The target is a bacterial zinc/iron-chelating domain-containing protein.

Target sequence: MNLLHKEGFTYFFDPAACATCGGRCCRGESGYIWVNRGEIDRIAAYLLMNPIDFIASSVRQVDNRLSLRERRAGEEAVCLFFDLRACKCRIYPVRPAQCREFPFWEHFRNNMEALVRECPGVRLFEPSPAS

Starting binder sequence: PPPPPPPDAESYSPKTILDVVLDILADYIRAALANKDGSGGGMSEEEILEMIRKAIRIIKDNQQAQ

Predicted structure:
Amino acid sequence: MNLLHKEGFTYFFDPAACATCGGRCCRGESGYIWVNRGEIDRIAAYLLMNPIDFIASSVRQVDNRLSLRERRAGEEAVCLFFDLRACKCRIYPVRPAQCREFPFWEHFRNNMEALVRECPGVRLFEPSPAS
Amino acid sequence: PPPPPPPDAESYSPKTILDVVLDILADYIRAALANKDGSGGGMSEEEILEMIRKAIRIIKDNQQAQ
């Protein structure tokens, strides 16, 4: 399998783990997926939508920032674009930078313990059992 | 995973729904003016007017939330 790595980080990421993860990063507790204008344009174009229609249906304002909306699935909040059946993001090729850079966020550079608990795809050089 | 901090990069500078909708309209109008002869496959005048009507509705809805 192709492990991902980014300079400055001490861990690798196995995206194949996402297939068995059930989309932990796209579901669970309510949160925010920040988007900018360029991302809105790209996602709308990918979905063959007018960008104003896309904003009306899929974007919410939180203070002076914009986030994708989420939906309820039972007791969980789920990203509007996460397909629970297929366990796949419907907009994966054009997903926002926040989702594209995960798990290689600066926040985790010196706090890997929290990341390892939340993301089964993270590898620390030693094999670990599937969780 | 925990959510990241709010974005502070220039590409994520503070924006409201109003700001983004107005930016989109301005870009579409600019493209329509540059594409008078249809050389780039821009929107028709009727399509632009419909976008303006949609934008006005969104802006009015946002203002009523105050």

All structures and binding effects described here are computed predictions, and none is an experimental measurement.

## Round 1: V20->K

Problem. With the starting binder as the reference, what does the mutation V20->K do in its first helix?

Solution. It is predicted to be very harmful. V20 rests against target L66, whereas the lysine variant cannot be placed on the target with confidence. A plausible inference is that this nonpolar spot accommodates a charge poorly.

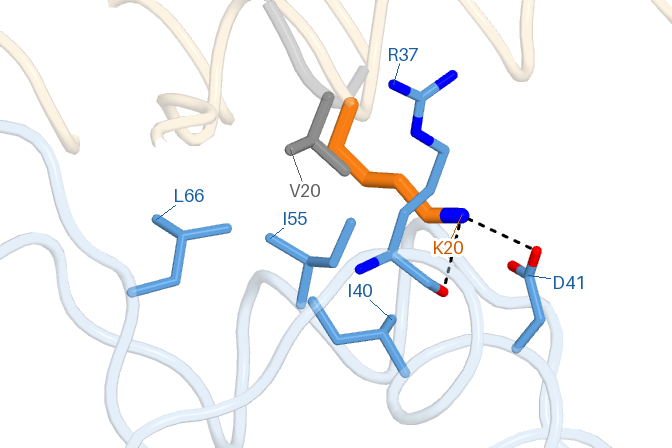
Close-up of V20->K with target R37, I40, I55 and L66, showing the old side chain in gray, the new one in orange and target residues in blue. Each close-up shows one of several predicted models, with close polar atoms joined by dashes; the discussion ignores those that don't recur across predictions.

## Round 2: P2->Y + V20->M

Problem. How does the binder fare with P2->Y in its N-terminal loop and V20->M in the first helix?

Solution. The pair is predicted to be harmless, with no clear gain, so the reference stays. M20 reaches beyond target L66 to R37, I40 and I55, suggesting room for a longer nonpolar side chain. Binder position 2 trades a faint contact with target H107 for packing against Y32.

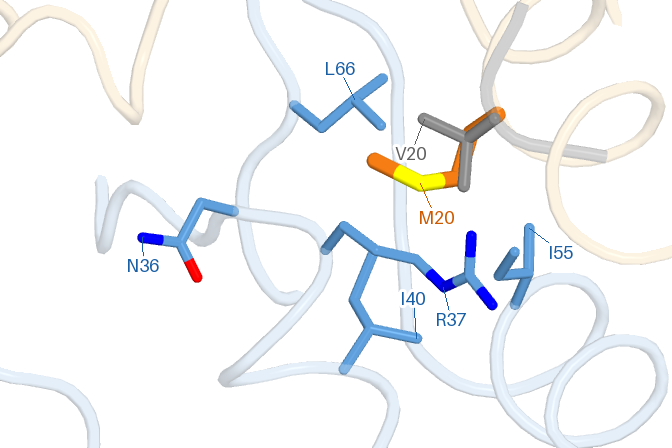
Close-up of V20->M with target R37, I40, I55 and L66.

## Round 3: P5->Y + D23->I

Problem. What follows from P5->Y in the binder's loop together with D23->I in its first helix?

Solution. Predicted affinity is about the same, and neither mutation is kept. P5 only grazes target W34, and tyrosine finds no lasting partner. Binder position 23 skims target R37 as either aspartate or isoleucine. Both sites appear too peripheral for added hydrophobic surface to matter.

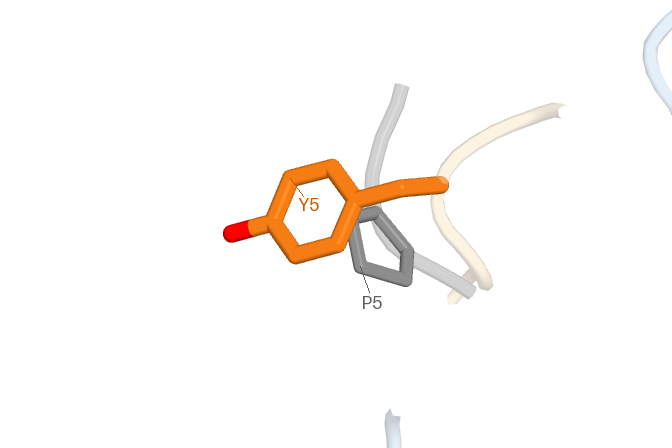
Close-up of P5->Y, with no target residue near enough to be drawn.

## Round 4: I17->L

Problem. What happens when I17->L moves a side-chain branch near the start of the binder's first helix?

Solution. The variant outperforms the reference in silico and replaces it. Leucine keeps the backbone hydrogen bond to target Q61 and the packing against Q61 and L66, but gives up I55. Elsewhere, binder I58 meets target I55, V21 meets target I52, and N62 hydrogen-bonds to target Q61, while binder M51 leaves target N50. Leucine's shape may let both helices settle more snugly.

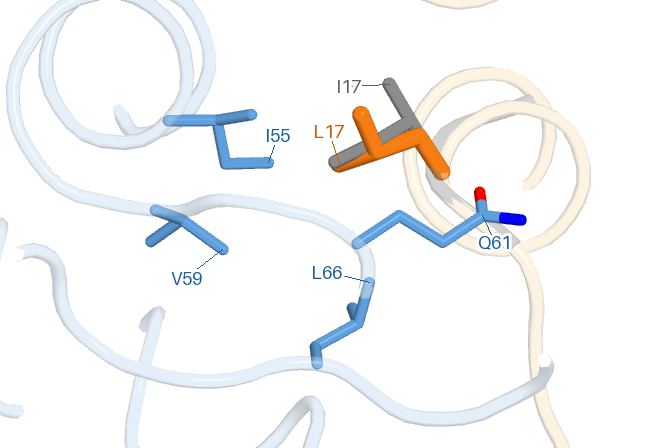
Close-up of I17->L with target I55, V59, Q61 and L66.

## Round 5: L17->R + Y28->L

Problem. How does L17->R + Y28->L, both in the binder's first helix, compare with the new reference?

Solution. It is computed to be unfavorable and is dropped. R17 hydrogen-bonds to the backbone of target I55 and V59, but brings its positive charge close to target R69. L28 loses the tyrosine's contact with target P51, and binder N62 lets go of target Q61. Repulsion, lost packing or both could outweigh the new bonds.

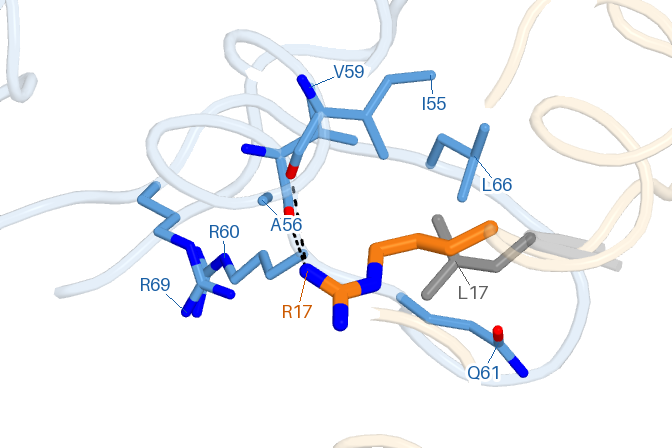
Close-up of L17->R with target I55, V59, Q61, L66 and R69.

## Round 6: Y12->H + P14->V + K15->D

Problem. What is the effect of Y12->H + P14->V + K15->D in the loop leading into the binder's first helix?

Solution. Predicted affinity hardly moves, and the reference stands. Y12 lies against target W34, V35, N36 and E39 and hydrogen-bonds to E39 and R65, yet H12 holds none of these. V14 loses a slight touch with target N64. D15 exchanges a backbone hydrogen bond with target N64 for packing against N36 and L66. The contacts do not readily explain why so much loss costs so little.

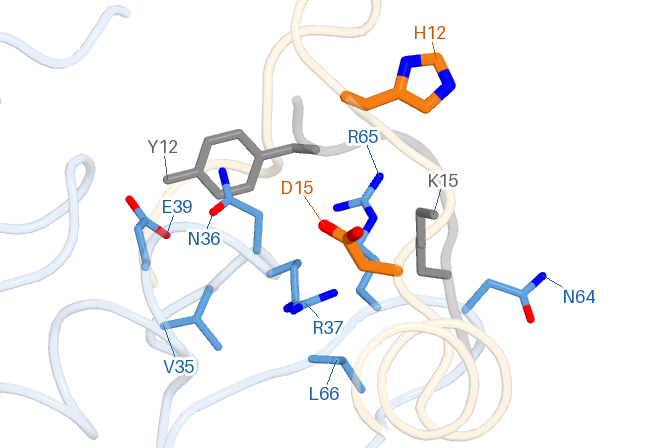
Close-up of Y12->H + K15->D with target V35, N36, E39, N64, R65 and L66.

## Round 7: P7->S + L17->Y

Problem. Where does P7->S in the binder's loop, combined with L17->Y in its first helix, leave the design?

Solution. Predicted affinity is much lower, so both are discarded. S7 gains hydrogen bonds to target E101, where proline had no stable partner. Y17 retains target Q61 and L66 and hydrogen-bonds to the I55 backbone, but binder I58 loses target I55. The ring may crowd this site, although losing proline's rigidity could also contribute.

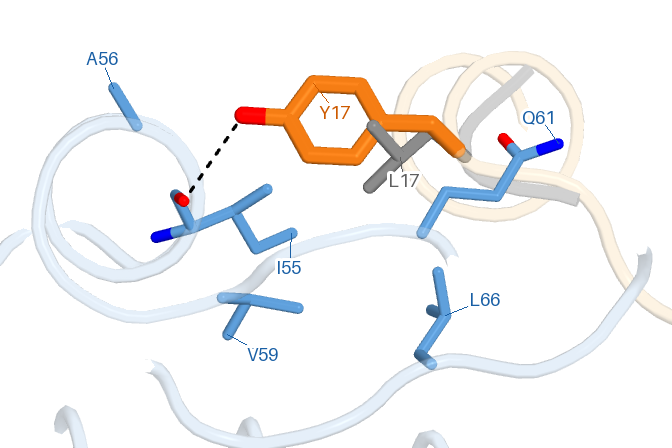
Close-up of L17->Y with target I55, V59, Q61 and L66.

## Round 8: P6->S + L17->I

Problem. What comes of pairing P6->S in the binder's loop with L17->I in its first helix?

Solution. This design underperforms in silico, and the reference is retained. S6 gives up proline's packing against target W34. I17 regains target I55, while binder N62 loses its hydrogen bond to target Q61. The result agrees with the preference for leucine in round 4, leaving the serine's share unknown.

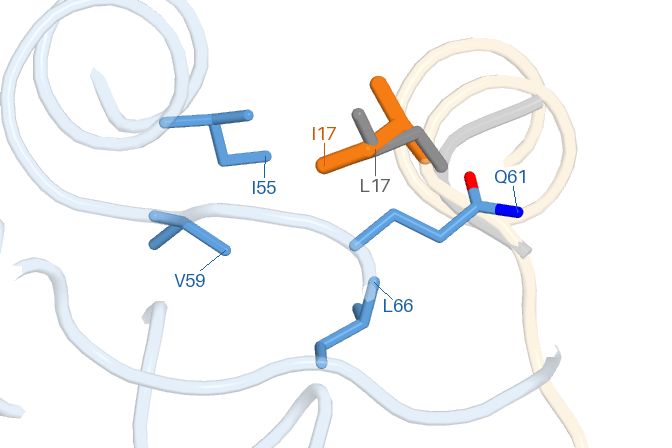
Close-up of L17->I with target I55, V59, Q61 and L66.

## Round 9: I58->T

Problem. How does the smaller, more polar side chain of I58->T affect the binder's second helix?

Solution. The mutation is predicted to be harmless but offers no advantage, so I58 stays. Isoleucine touches target I52, I55 and A56, and threonine only A56. Binder L17 shifts from target L66 to I55, perhaps covering some of the vacated surface.

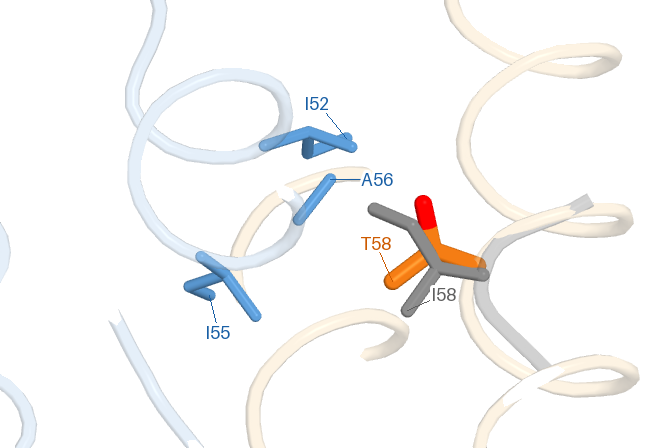
Close-up of I58->T with target I52, I55 and A56.

## Round 10: T16->Y

Problem. What does T16->Y do just before the binder's first helix?

Solution. It is predicted to be harmful and is not adopted. Threonine sits against target Q61, while tyrosine instead contacts L66 and hydrogen-bonds to the R37 backbone. Binder S11 and Y12 lose backbone hydrogen bonds to target N36 and R65, and binder V21 loses target I52. The large ring seems to unsettle its neighbors.

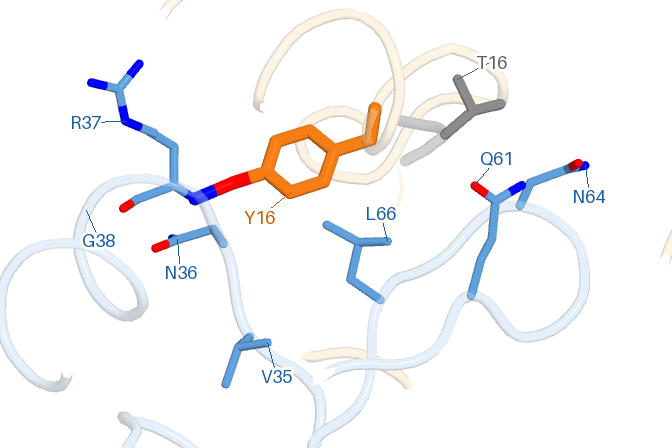
Close-up of T16->Y with target R37, Q61 and L66.

## Round 11: Y28->R

Problem. How does the design respond to Y28->R, farther along the binder's first helix?

Solution. Predicted affinity is lower, and the reference is unchanged. Both side chains lie against target P51, so the contacts do not account for the decline. A positive charge may be a poor match here.

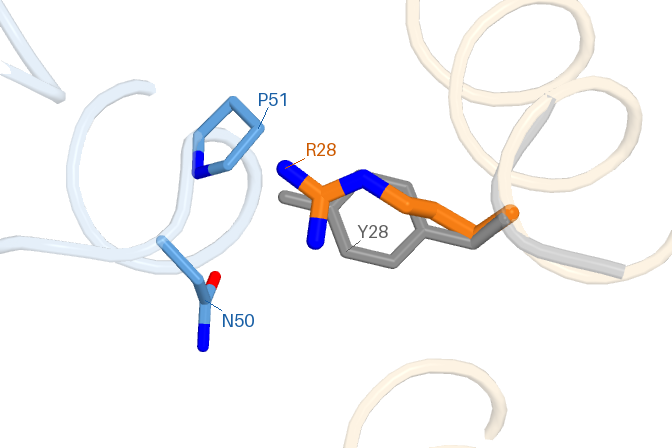
Close-up of Y28->R with target N50 and P51.

## Round 12: P3->M + Y28->F + I58->Y

Problem. What results from P3->M + Y28->F + I58->Y, spread across the binder's loop and both helices?

Solution. The combination is computed to be unfavorable and is set aside. M3 preserves the contact with target Y32, but F28 loses target P51. Y58 keeps target I55 and A56 without I52, and nearby binder N62 disengages from target Q61. The ring at 58 may fit awkwardly, but no single mutation can be blamed.

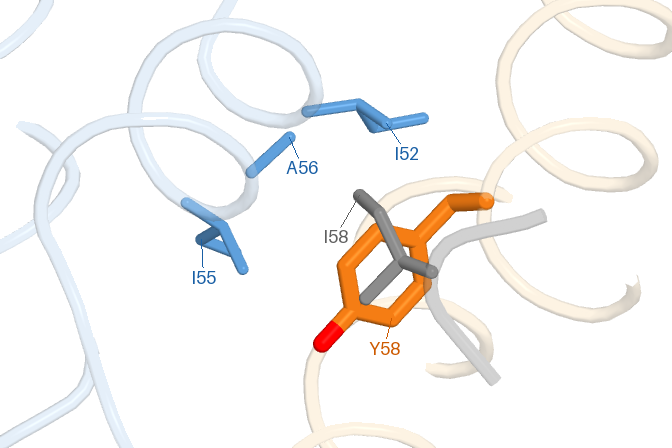
Close-up of I58->Y with target I52, I55 and A56.

## Round 13: I24->T + K54->Y + N62->E

Problem. How does I24->T in the binder's first helix fare alongside K54->Y + N62->E in its second?

Solution. The variant underperforms by a wide margin in silico and is dropped. T24 keeps target P51 and I52 and replaces packing against R37 with a hydrogen bond. Y54 still touches target D53 but cannot form lysine's salt bridge. E62 loses the hydrogen bond to target Q61. Binder V21 and I58 also shed nonpolar contacts, so several losses may add up.

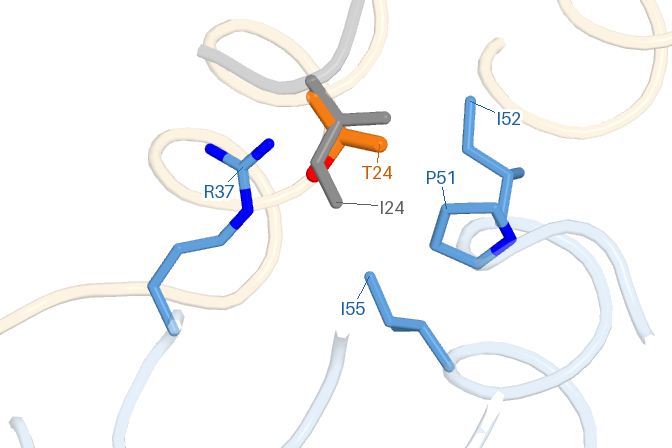
Close-up of I24->T with target R37, P51, I52 and I55.

## Round 14: Y28->M + M51->N

Problem. What happens with Y28->M in the binder's first helix and M51->N in its second?

Solution. The pair is predicted to be helpful and becomes the reference. M28 leaves target P51 and only brushes N50 and I52. N51 keeps methionine's contact with target I52 and adds a hydrogen bond to N50, while binder K54 gains target I52. Pairing the two asparagine amides is a plausible benefit, though neither mutation is tested alone.

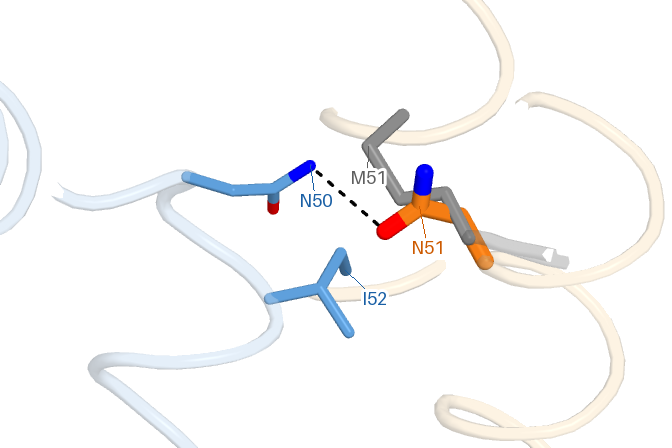
Close-up of M51->N with target N50 and I52.

## Round 15: I24->T + N62->H

Problem. Against this reference, what is the effect of I24->T in the binder's first helix with N62->H in its second?

Solution. Predicted affinity is essentially level, and neither is carried forward. T24 again hydrogen-bonds to target R37 and keeps P51 and I52, while H62 lies against target Q61 as asparagine does. This suggests that the large drop in round 13 owes more to K54->Y or N62->E, although the reference has since changed.

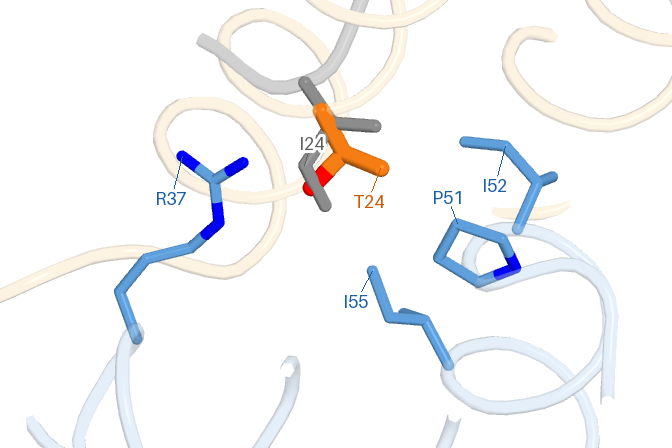
Close-up of I24->T with target R37, P51, I52 and I55.

## Round 16: P5->E + N62->M

Problem. What does P5->E in the binder's loop do together with N62->M in its second helix?

Solution. The pair is computed to be unfavorable, so the reference holds. P5 now rests against target H107, a contact glutamate does not maintain. M62 has only a glancing contact with target Q61, and binder Y12 loses its packing against target E39. A looser loop or poorer fit at Q61 could be responsible.

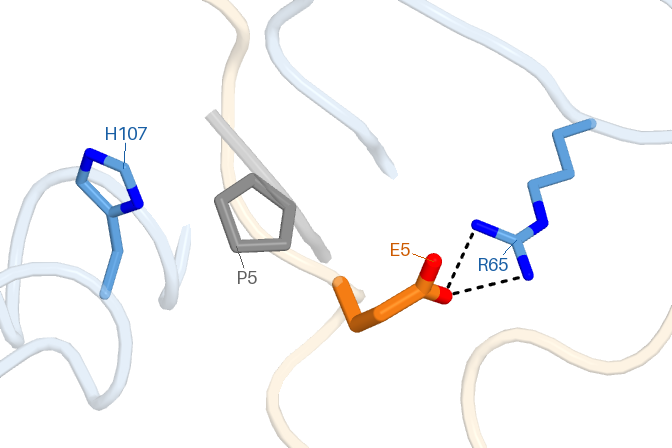
Close-up of P5->E with target R65 and H107.

## Round 17: P3->K + K15->M + V20->L

Problem. How do P3->K + K15->M in the binder's loop and V20->L in its first helix compare with the reference?

Solution. Predicted affinity is higher, and all three enter the reference. K3 keeps target G31 but loses Y32. M15 preserves the backbone hydrogen bond with target N64 and adds packing against L66. L20 extends from target L66 to R37, I40 and I55. Fuller nonpolar coverage may explain the gain, but M20 reaches the same residues in round 2 without a net benefit, so L20 cannot simply take the credit.

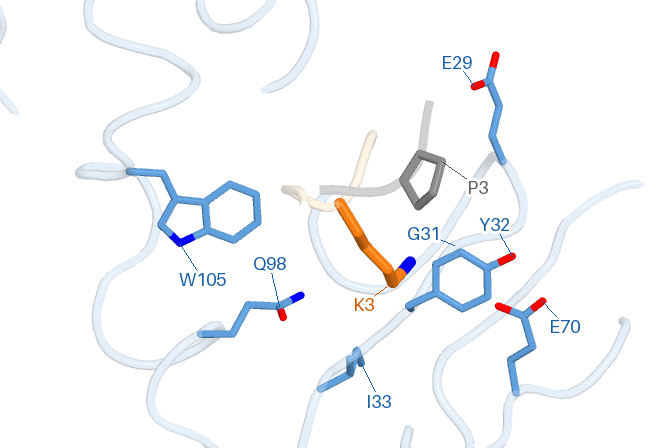
Close-up of P3->K with target G31, Y32 and W105.

## Round 18: N62->H

Problem. What does N62->H do by itself in the binder's second helix?

Solution. It is predicted to be harmless, with no real improvement, and N62 remains. Histidine turns a marginal touch with target Q61 into steady packing, which apparently adds little.

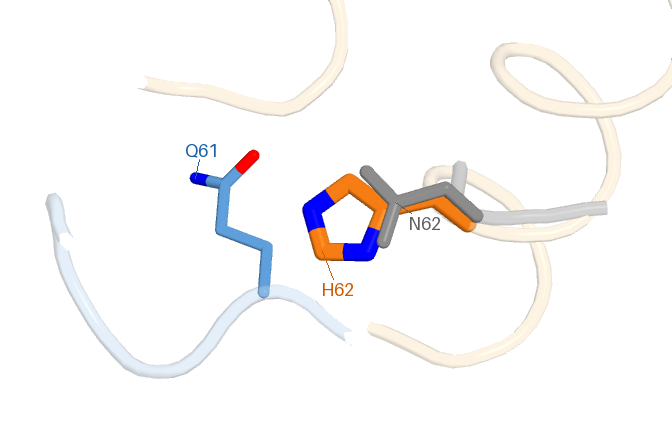
Close-up of N62->H with target Q61.

## What the predictions favor

The best design is the reference from round 17, carrying P3->K + K15->M + I17->L + V20->L + Y28->M + M51->N. It far outperforms the starting binder in silico, and its interface is predicted with confidence.

Final binder sequence: PPKPPPPDAESYSPMTLLDLVLDILADMIRAALANKDGSGGGMSEEEILENIRKAIRIIKDNQQAQ

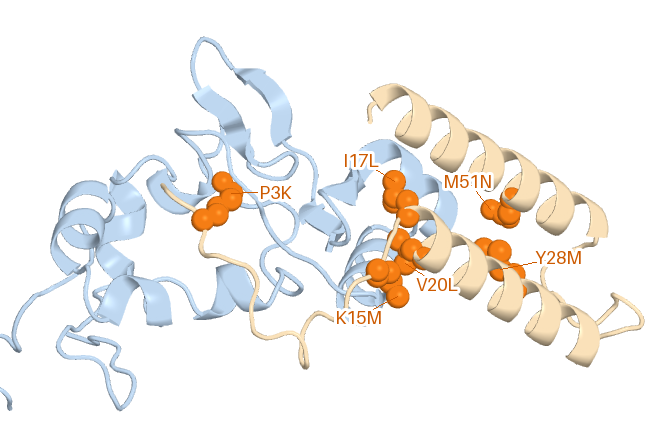
The final complex, with the target in pale blue, the binder in pale orange and side chains that differ from the start as orange spheres.

The predictions favor aliphatic side chains from the binder's first helix against target I40, P51, I52, I55 and L66. Leucine at binder position 17 has the most direct support, and its backbone hydrogen-bonds to target Q61. Binder M15, L20, V21 and I24 extend the nonpolar surface, with I58 contributing from the second helix. Threonine is tolerated at 58 and, in one combination, at 24.

Around that surface, the favored design places complementary polar groups: binder D27 and K54 form salt bridges with target R37 and D53, and binder N51, introduced with M28, hydrogen-bonds to target N50. In the binder's loop, T16 meets target Q61, while Y12 covers target W34 through N36 and E39, though it proves replaceable in one combination.

The predictions most clearly disfavor lysine at binder position 20, tyrosine at 16 and arginine at 28. Combined mutations also caution against arginine or tyrosine at 17, and against removing the K54 salt bridge while placing glutamate at 62. New hydrogen bonds do not rescue the bulky replacements at 16 and 17, which suggests that this target rewards a close fit more than extra reach.